The nanobody covered a patch of strand, helix and loop on a DUF2835 family protein from Piscirickettsia, possibly just one domain of that protein. Every structure and outcome here comes from computational prediction rather than from a lab measurement.

Target sequence: MPTTRFYLNLSYEQVMRYYQGQAEIVYVQDIYGRRVQFPANLLRQLVNRQGVYGLFEIEYSVDGKCIAVKKITP

Starting nanobody: QVQLVESGGGLVQVGGSLRLSCVVSGSSFSSSEIGWYRQAPGKRREMVADILNEAVILYAGSVKGRFTISRDNAKKTSYLQMNNVKPEDTGVYYCRLLDKKEYWGQGTQVTVSS

This is the structural model for those sequences.
Amino acid sequence: MPTTRFYLNLSYEQVMRYYQGQAEIVYVQDIYGRRVQFPANLLRQLVNRQGVYGLFEIEYSVDGKCIAVKKITP
Amino acid sequence: QVQLVESGGGLVQVGGSLRLSCVVSGSSFSSSEIGWYRQAPGKRREMVADILNEAVILYAGSVKGRFTISRDNAKKTSYLQMNNVKPEDTGVYYCRLLDKKEYWGQGTQVTVSS
Repeated sequence: MPTTRFYLNLSYEQVMRYYQGQAEIVYVQDIYGRRVQFPANLLRQLVNRQGVYGLFEIEYSVDGKCIAVKKITP
Repeated sequence: QVQLVESGGGLVQVGGSLRLSCVVSGSSFSSSEIGWYRQAPGKRREMVADILNEAVILYAGSVKGRFTISRDNAKKTSYLQMNNVKPEDTGVYYCRLLDKKEYWGQGTQVTVSS
């Protein structure tokens, strides 16, 4: 199952704007410089009071659909 | 005094392409969010694309795979490349800069005809 990692550095306000702006797709660059996309609603699942910060890993199904996203500790 | 000036709008046929530009003055630009929003007659202004920082770009689902936002910090300019345009893309396109405050341009009309 293919996985990749990427950093996020979004404030709480930036994340909440998705509901008002109707964003559906998030594009990021992974740690290898490749473009990765995922549904914007996953940011809601990851956000806390400070926002979404740190290194994250995304897992895709064989047909390219996002299966899971998780924060990589620390 | 911050100013945003959009250009590049006009008439384009269905399936065609158009590139919009937004030139920003009076701001450092590089540390700001820059995005494109659009409004069709009788509808609410909606987000099309937004560059939140160096690493994160947002798109509306309706433009997925067809539109690309970019920025050139040296020219203090943002671009919206519109490919494979559809009738529902018709509207006034506004550039939005978010620094400490929110700034909008006056808009540029895009009309998609068959």

Numbering is sequential along each chain, not an antibody scheme. All mutations were in the binder, and each round was built on and compared with the working design, the best one so far.

## Round 1: E33T/L52I

In CDR1, E33 hydrogen-bonded to target Q14 and formed a salt bridge with R17, while L52 in CDR2 rested against target L10 and Y18. E33T/L52I was predicted to weaken binding. I52 added contact with target Q14, but T33 only grazed Y18. Threonine is short and uncharged, so the missing salt bridge was a plausible cause.

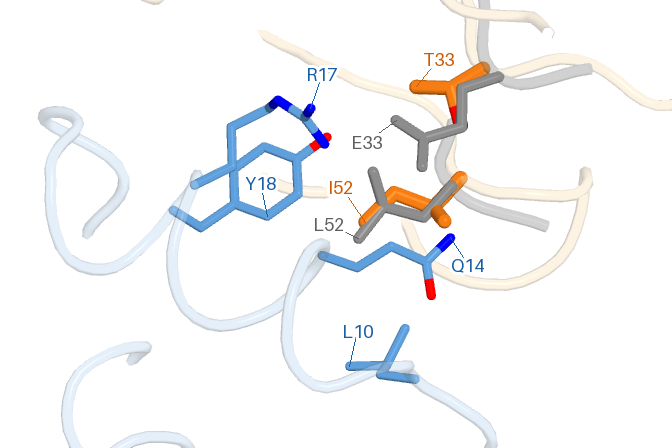
L52I and E33T near target L10, Q14, R17 and Y18, with old side chains gray, new ones orange and target residues blue. In every panel, a dashed line is a polar contact in that particular model; the text follows the consensus of the predictions, so the two can differ.

## Round 2: V56L/Y59T

V56 touched target L10. Y59 made backbone hydrogen bonds with target E24 and I25 and lay against Y27. Applied to this binder, the pair was predicted to be detrimental. L56 also reached target V26 and V28, and T59 kept the same partners, so the contacts did not explain the decline.

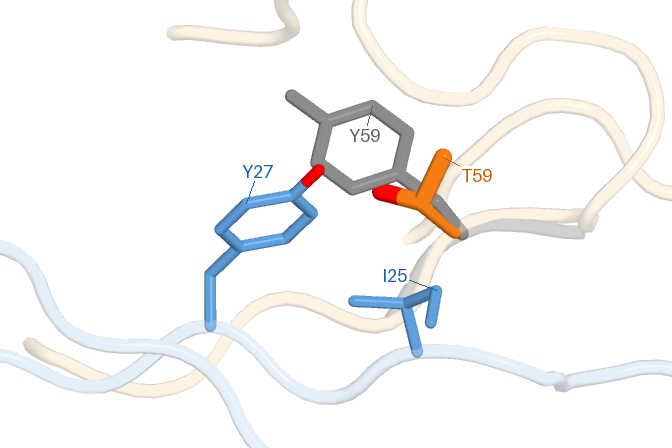
Y59T beside target I25 and Y27.

## Round 3: V56M/Y59F

The same valine on target L10 and tyrosine along E24, I25 and Y27 were replaced again. The modelled interaction suffered. M56 touched target L8, L10 and V28, and F59 kept the tyrosine's contacts, but binder N53 lost a hydrogen bond to target N9. Extra hydrophobic reach may have come with a poorer fit.

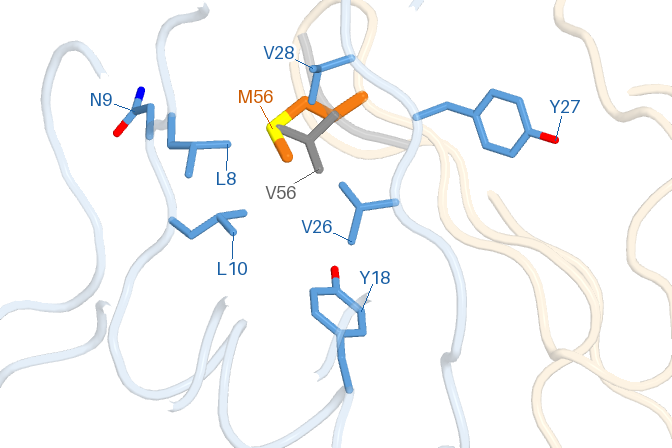
V56M among target residues including L8, L10 and V28.

## Round 4: A55W/L58F

A55 only brushed target N9 and Y27 through Q29, whereas L58 nestled against target Y18, A23 and V26. A55W/L58F weakened predicted binding. W55 leaned on target N9 and F58 extended to L43, while binder N53 lost its bond to the N9 backbone. The bulky rings may have nudged CDR2 out of place.

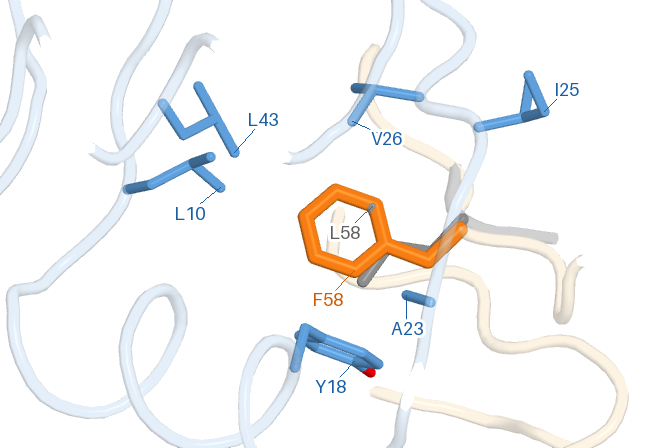
L58F with target Y18, A23, V26 and L43.

## Round 5: A55E/L58E

Glutamates replaced the lightly engaged A55 and the L58 that sat on target Y18, A23 and V26. This was predicted to be highly detrimental, and no reliable binding pose emerged. Burying a carboxylate among the nonpolar neighbours of position 58 was the likelier problem.

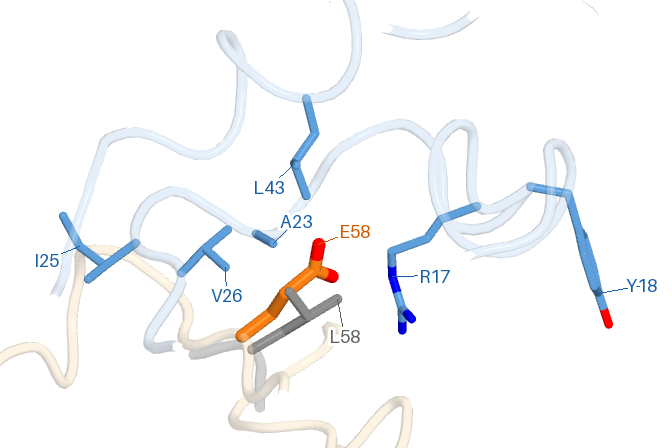
L58E near target Y18, A23 and V26.

## Round 6: I57L/R96Q

I57 paired backbone to backbone with target Y27, and R96 in CDR3 sat near the like-charged target R17. The computed interaction was essentially unaffected, so the starting sequence remained the working design. L57 kept the pairing and also rested on target Y27, while Q96 had no steady partner. Removing the apparent charge repulsion brought no net gain in this combination.

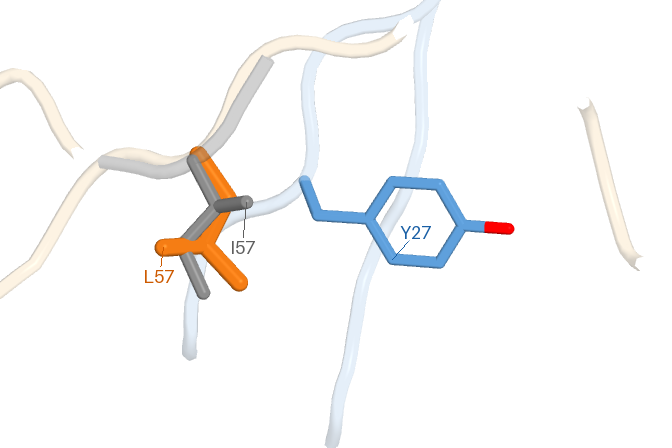
I57L next to target Y27.

## Round 7: L52I/L58V

L52 lay on target L10 and Y18, and L58 on Y18, A23 and V26. L52I/L58V was predicted to weaken binding. I52 again picked up target Q14, but V58 no longer reached A23. Valine, a carbon shorter than leucine, probably left that hydrophobic patch underfilled.

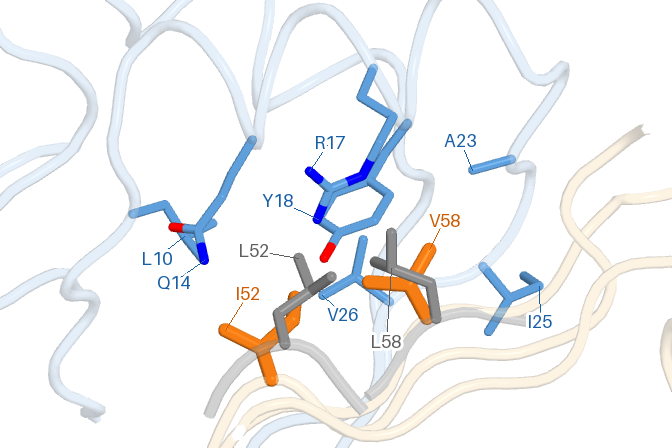
L58V and L52I with target L10, Q14, Y18, A23 and V26.

## Round 8: V56I/R96D

V56 contacted target L10, and R96 lay close to target R17. In the model, V56I/R96D was strongly detrimental. Aspartate might seem a natural partner for that arginine, yet the variant had no dependable pose, leaving no contacts to show which mutation was responsible.

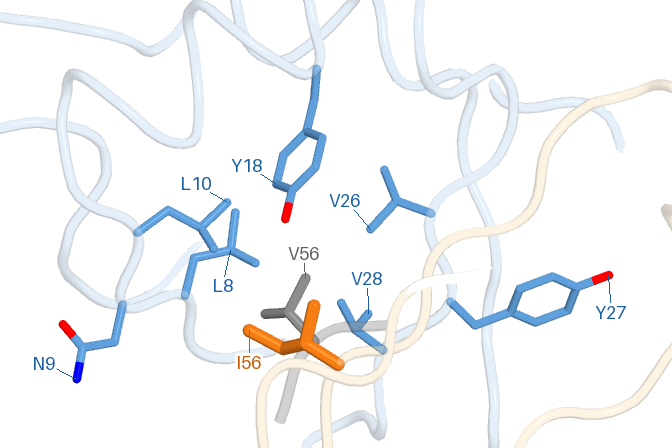
V56I near target L8, L10, V26 and V28.

## Round 9: I57W/L58I

I57 bonded to target Y27 through its backbone, and L58 covered Y18, A23 and V26. The predicted interaction stayed about the same, and the pair was not kept. W57 preserved the backbone bond and spread over target Y27, V28, Q29 and R35, while I58 retained all of leucine's partners. Position 57 seemed tolerant, perhaps because its main contribution came from the backbone.

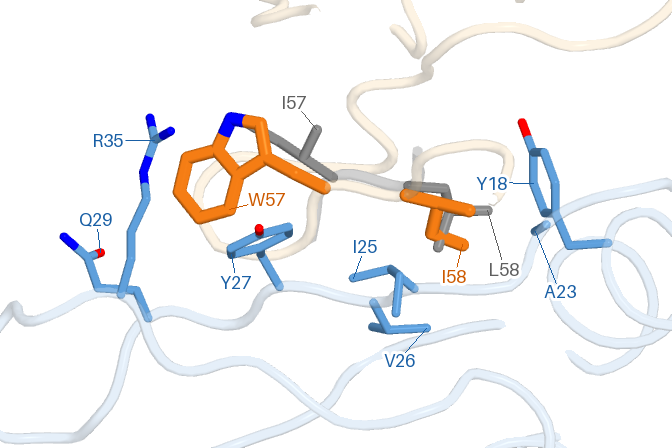
I57W and L58I with target Y18, A23, V26, Y27, Q29 and R35.

## Round 10: L52R/N53D

L52 sat against target L10 and Y18, and N53 hydrogen-bonded to target N9, including its backbone. L52R/N53D sharply weakened predicted binding, and the complex could not be placed with confidence. Arginine probably suited the nonpolar contact poorly, especially with target R17 nearby, although D53 could have contributed.

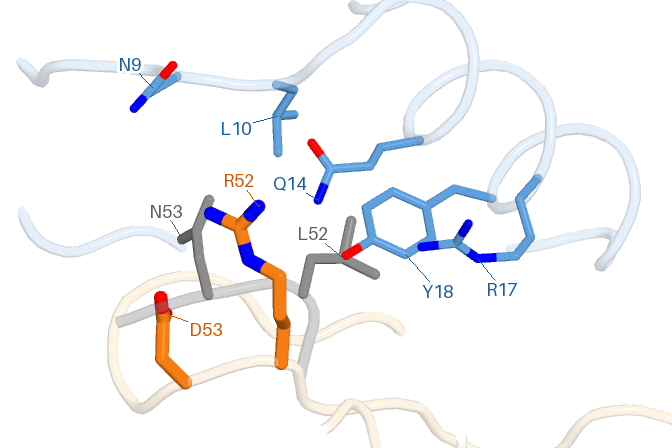
L52R and N53D near target N9, L10, R17 and Y18.

## Round 11: E33T/L58P

E33 held target Q14 and R17, while L58 lay on Y18, A23 and V26. The pair was predicted to be very detrimental, with no trustworthy pose. Beyond removing the glutamate's charge, it put proline between residues that paired with the target backbone, where the rigid ring could distort the strand.

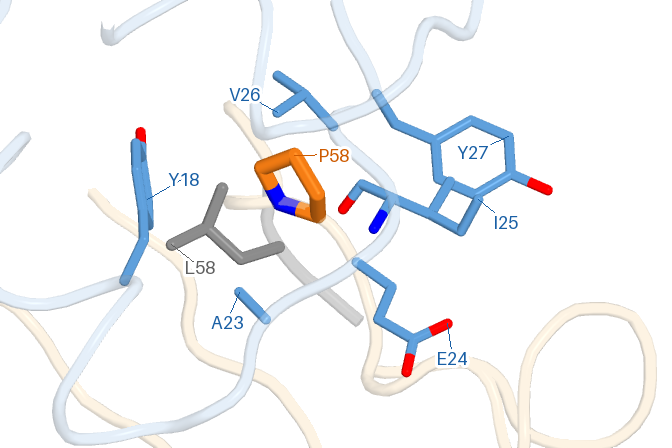
L58P, with the variant laid onto the earlier design's pose, near target Y18 and A23 through Y27.

## Round 12: L52Y/Y59N

L52 touched target L10 and Y18, and Y59 ran along target E24, I25 and Y27. The interaction was predicted to suffer, and the pose became uncertain. Tyrosine may have been too large at 52, and asparagine offers less packing surface at 59.

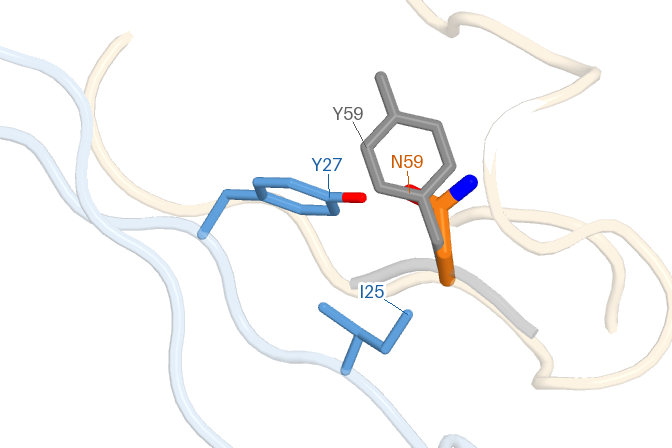
Y59N beside target I25 and Y27.

## Round 13: L52Y/Y59R

Tyrosine again replaced the leucine on target L10 and Y18, while arginine replaced the tyrosine on target Y27. L52Y/Y59R greatly weakened computed binding, again without a settled pose. Since Y52 was shared with round 12, arginine appeared less suitable than asparagine at 59 in that background.

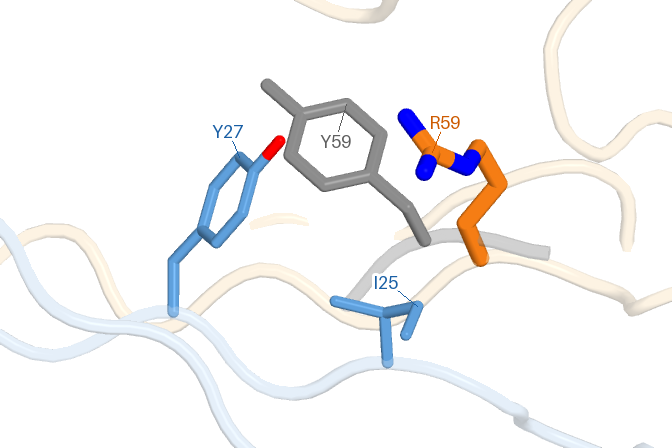
Y59R beside target I25 and Y27.

## Round 14: N53A/L98F

N53 hydrogen-bonded to target N9, and L98 in CDR3 only skimmed target R17. N53A/L98F was predicted to be beneficial and became the working design. A53 gave up those bonds and just grazed target L10, F98 settled against R17, and binder E33 gained packing on target Y18. An aromatic face suits arginine's flat, charged end, which may have helped, though neither mutation was tested alone.

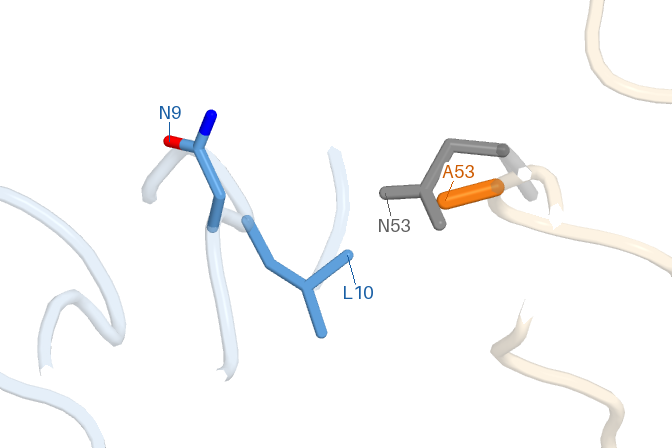
N53A near target N9 and L10.

## Round 15: E33Q/R96I

In the new working design, E33 engaged target Q14, R17 and Y18, and R96 hydrogen-bonded to Y18 while staying near R17. The modelled interaction with the E33Q/R96I variant suffered badly. Q33 kept only a hydrogen bond to target Y18, and I96 made no lasting contact. Binder E102 formed its own salt bridge with target R17, which apparently could not compensate for the lost polar network.

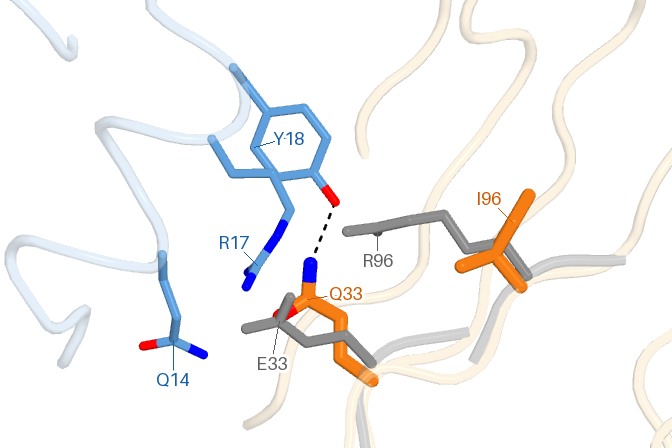
E33Q and R96I with target Q14, R17 and Y18.

## Round 16: L52I/A55D

L52 now rested on target Y18 and made a backbone hydrogen bond with Q14, while A55 was marginally in touch with target Y27 through Q29. L52I/A55D improved predicted binding and was carried forward. I52 kept leucine's contacts and regained target L10, and D55 lay against the polar Q29. L52I had also appeared in rounds 1 and 7, so those declines may have come from its partner mutations or the earlier background.

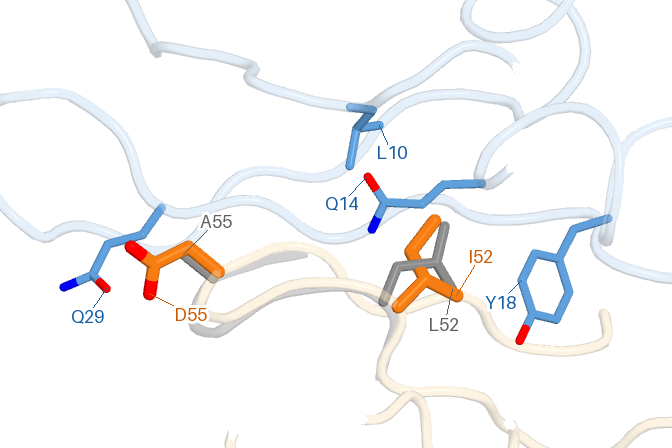
L52I and A55D with target L10, Q14, Y18 and Q29.

## Round 17: I52E/L58F

I52 contacted target L10, Q14 and Y18, and L58 still covered Y18, A23 and V26. This pair was predicted to be severely detrimental. E52 retained only target L10, F58 added L10 and L43, and binder E33 lost its hold on target Y18. A charge at 52 and a larger ring at 58 probably upset the fit around that tyrosine.

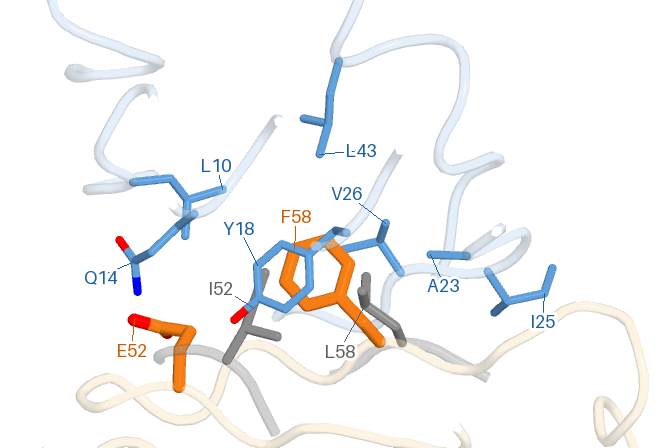
L58F and I52E with target L10, Y18, A23, V26 and L43.

## Round 18: D50W/D55Q

In CDR2, D50 lay against target Y18 and D55 against target Q29. The computed interaction suffered. Q55 added hydrogen bonds to target Q29, but W50 found no stable contact, and binder E33 again lost target Y18. Tryptophan may have been too big for that spot, outweighing the new bonds.

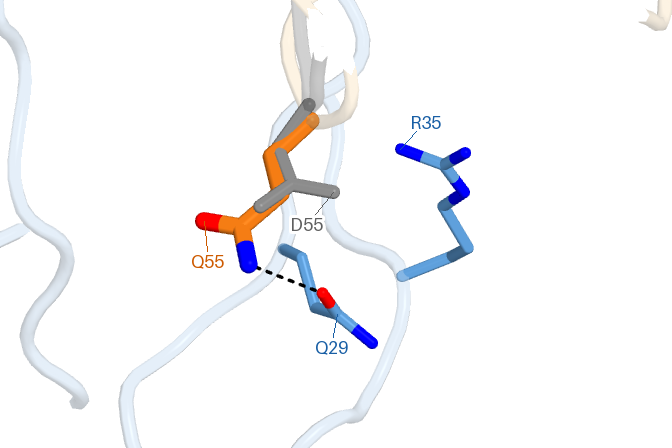
D55Q near target Q29 and R35.

## Round 19: E33F/A53N

E33 formed a salt bridge with target R17 and both bonded to and leaned on Y18, while A53 had only glancing contact with target L10. E33F/A53N was predicted to weaken binding greatly, and no convincing pose remained. The starting design had docked with N53, so losing the glutamate was the stronger suspect.

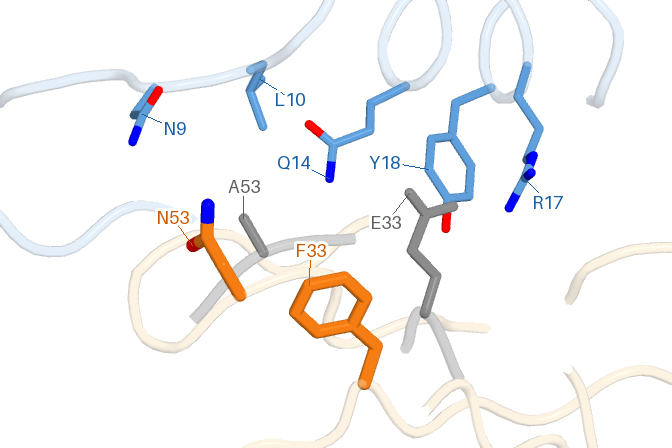
E33F and A53N near target N9, L10, R17 and Y18.

## What the predictions favor

The best design came from round 16 and carried L52I/N53A/A55D/L98F. Its interface was modelled with confidence, and its predicted binding was far better than that of the start.

Final nanobody: QVQLVESGGGLVQVGGSLRLSCVVSGSSFSSSEIGWYRQAPGKRREMVADIIAEDVILYAGSVKGRFTISRDNAKKTSYLQMNNVKPEDTGVYYCRLFDKKEYWGQGTQVTVSS

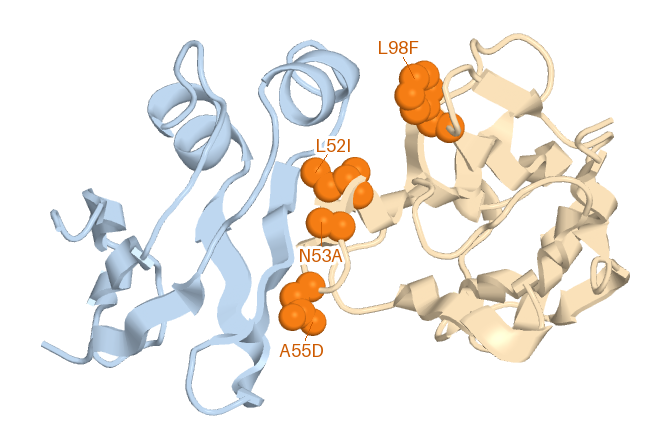
The whole final complex, with the target pale blue, the binder pale orange and side chains that differ from the start as orange spheres.

Because mutations came in pairs, preferences at single positions remain inferences. Around target R17 and Y18, the predictions favored glutamate at binder position 33, since every variant replacing it fared worse. Binder D50 and R96 also met target Y18, and an aromatic at 98 lay against R17 in the best design.

The nonpolar patch of target L10, Y18, A23 and V26 favored snug aliphatic side chains: isoleucine or leucine at binder 52 and 58, and valine at 56. Binder 57 and 59 paired with the target strand through their backbones, with latitude in the side chain at 57 and tyrosine preferred at 59. Binder framework residues M47 and K64 rested on target Q22 and A23 and on I25, respectively. At the edge, alanine at 53 and aspartate at 55 suited the best design, and hydrogen bonds to target N9 appeared dispensable.

The predictions argued against charged or aromatic residues at 52 and 58, valine or proline at 58, larger side chains at 56 and tryptophan at 50. Additional contacts alone were a poor guide to predicted binding.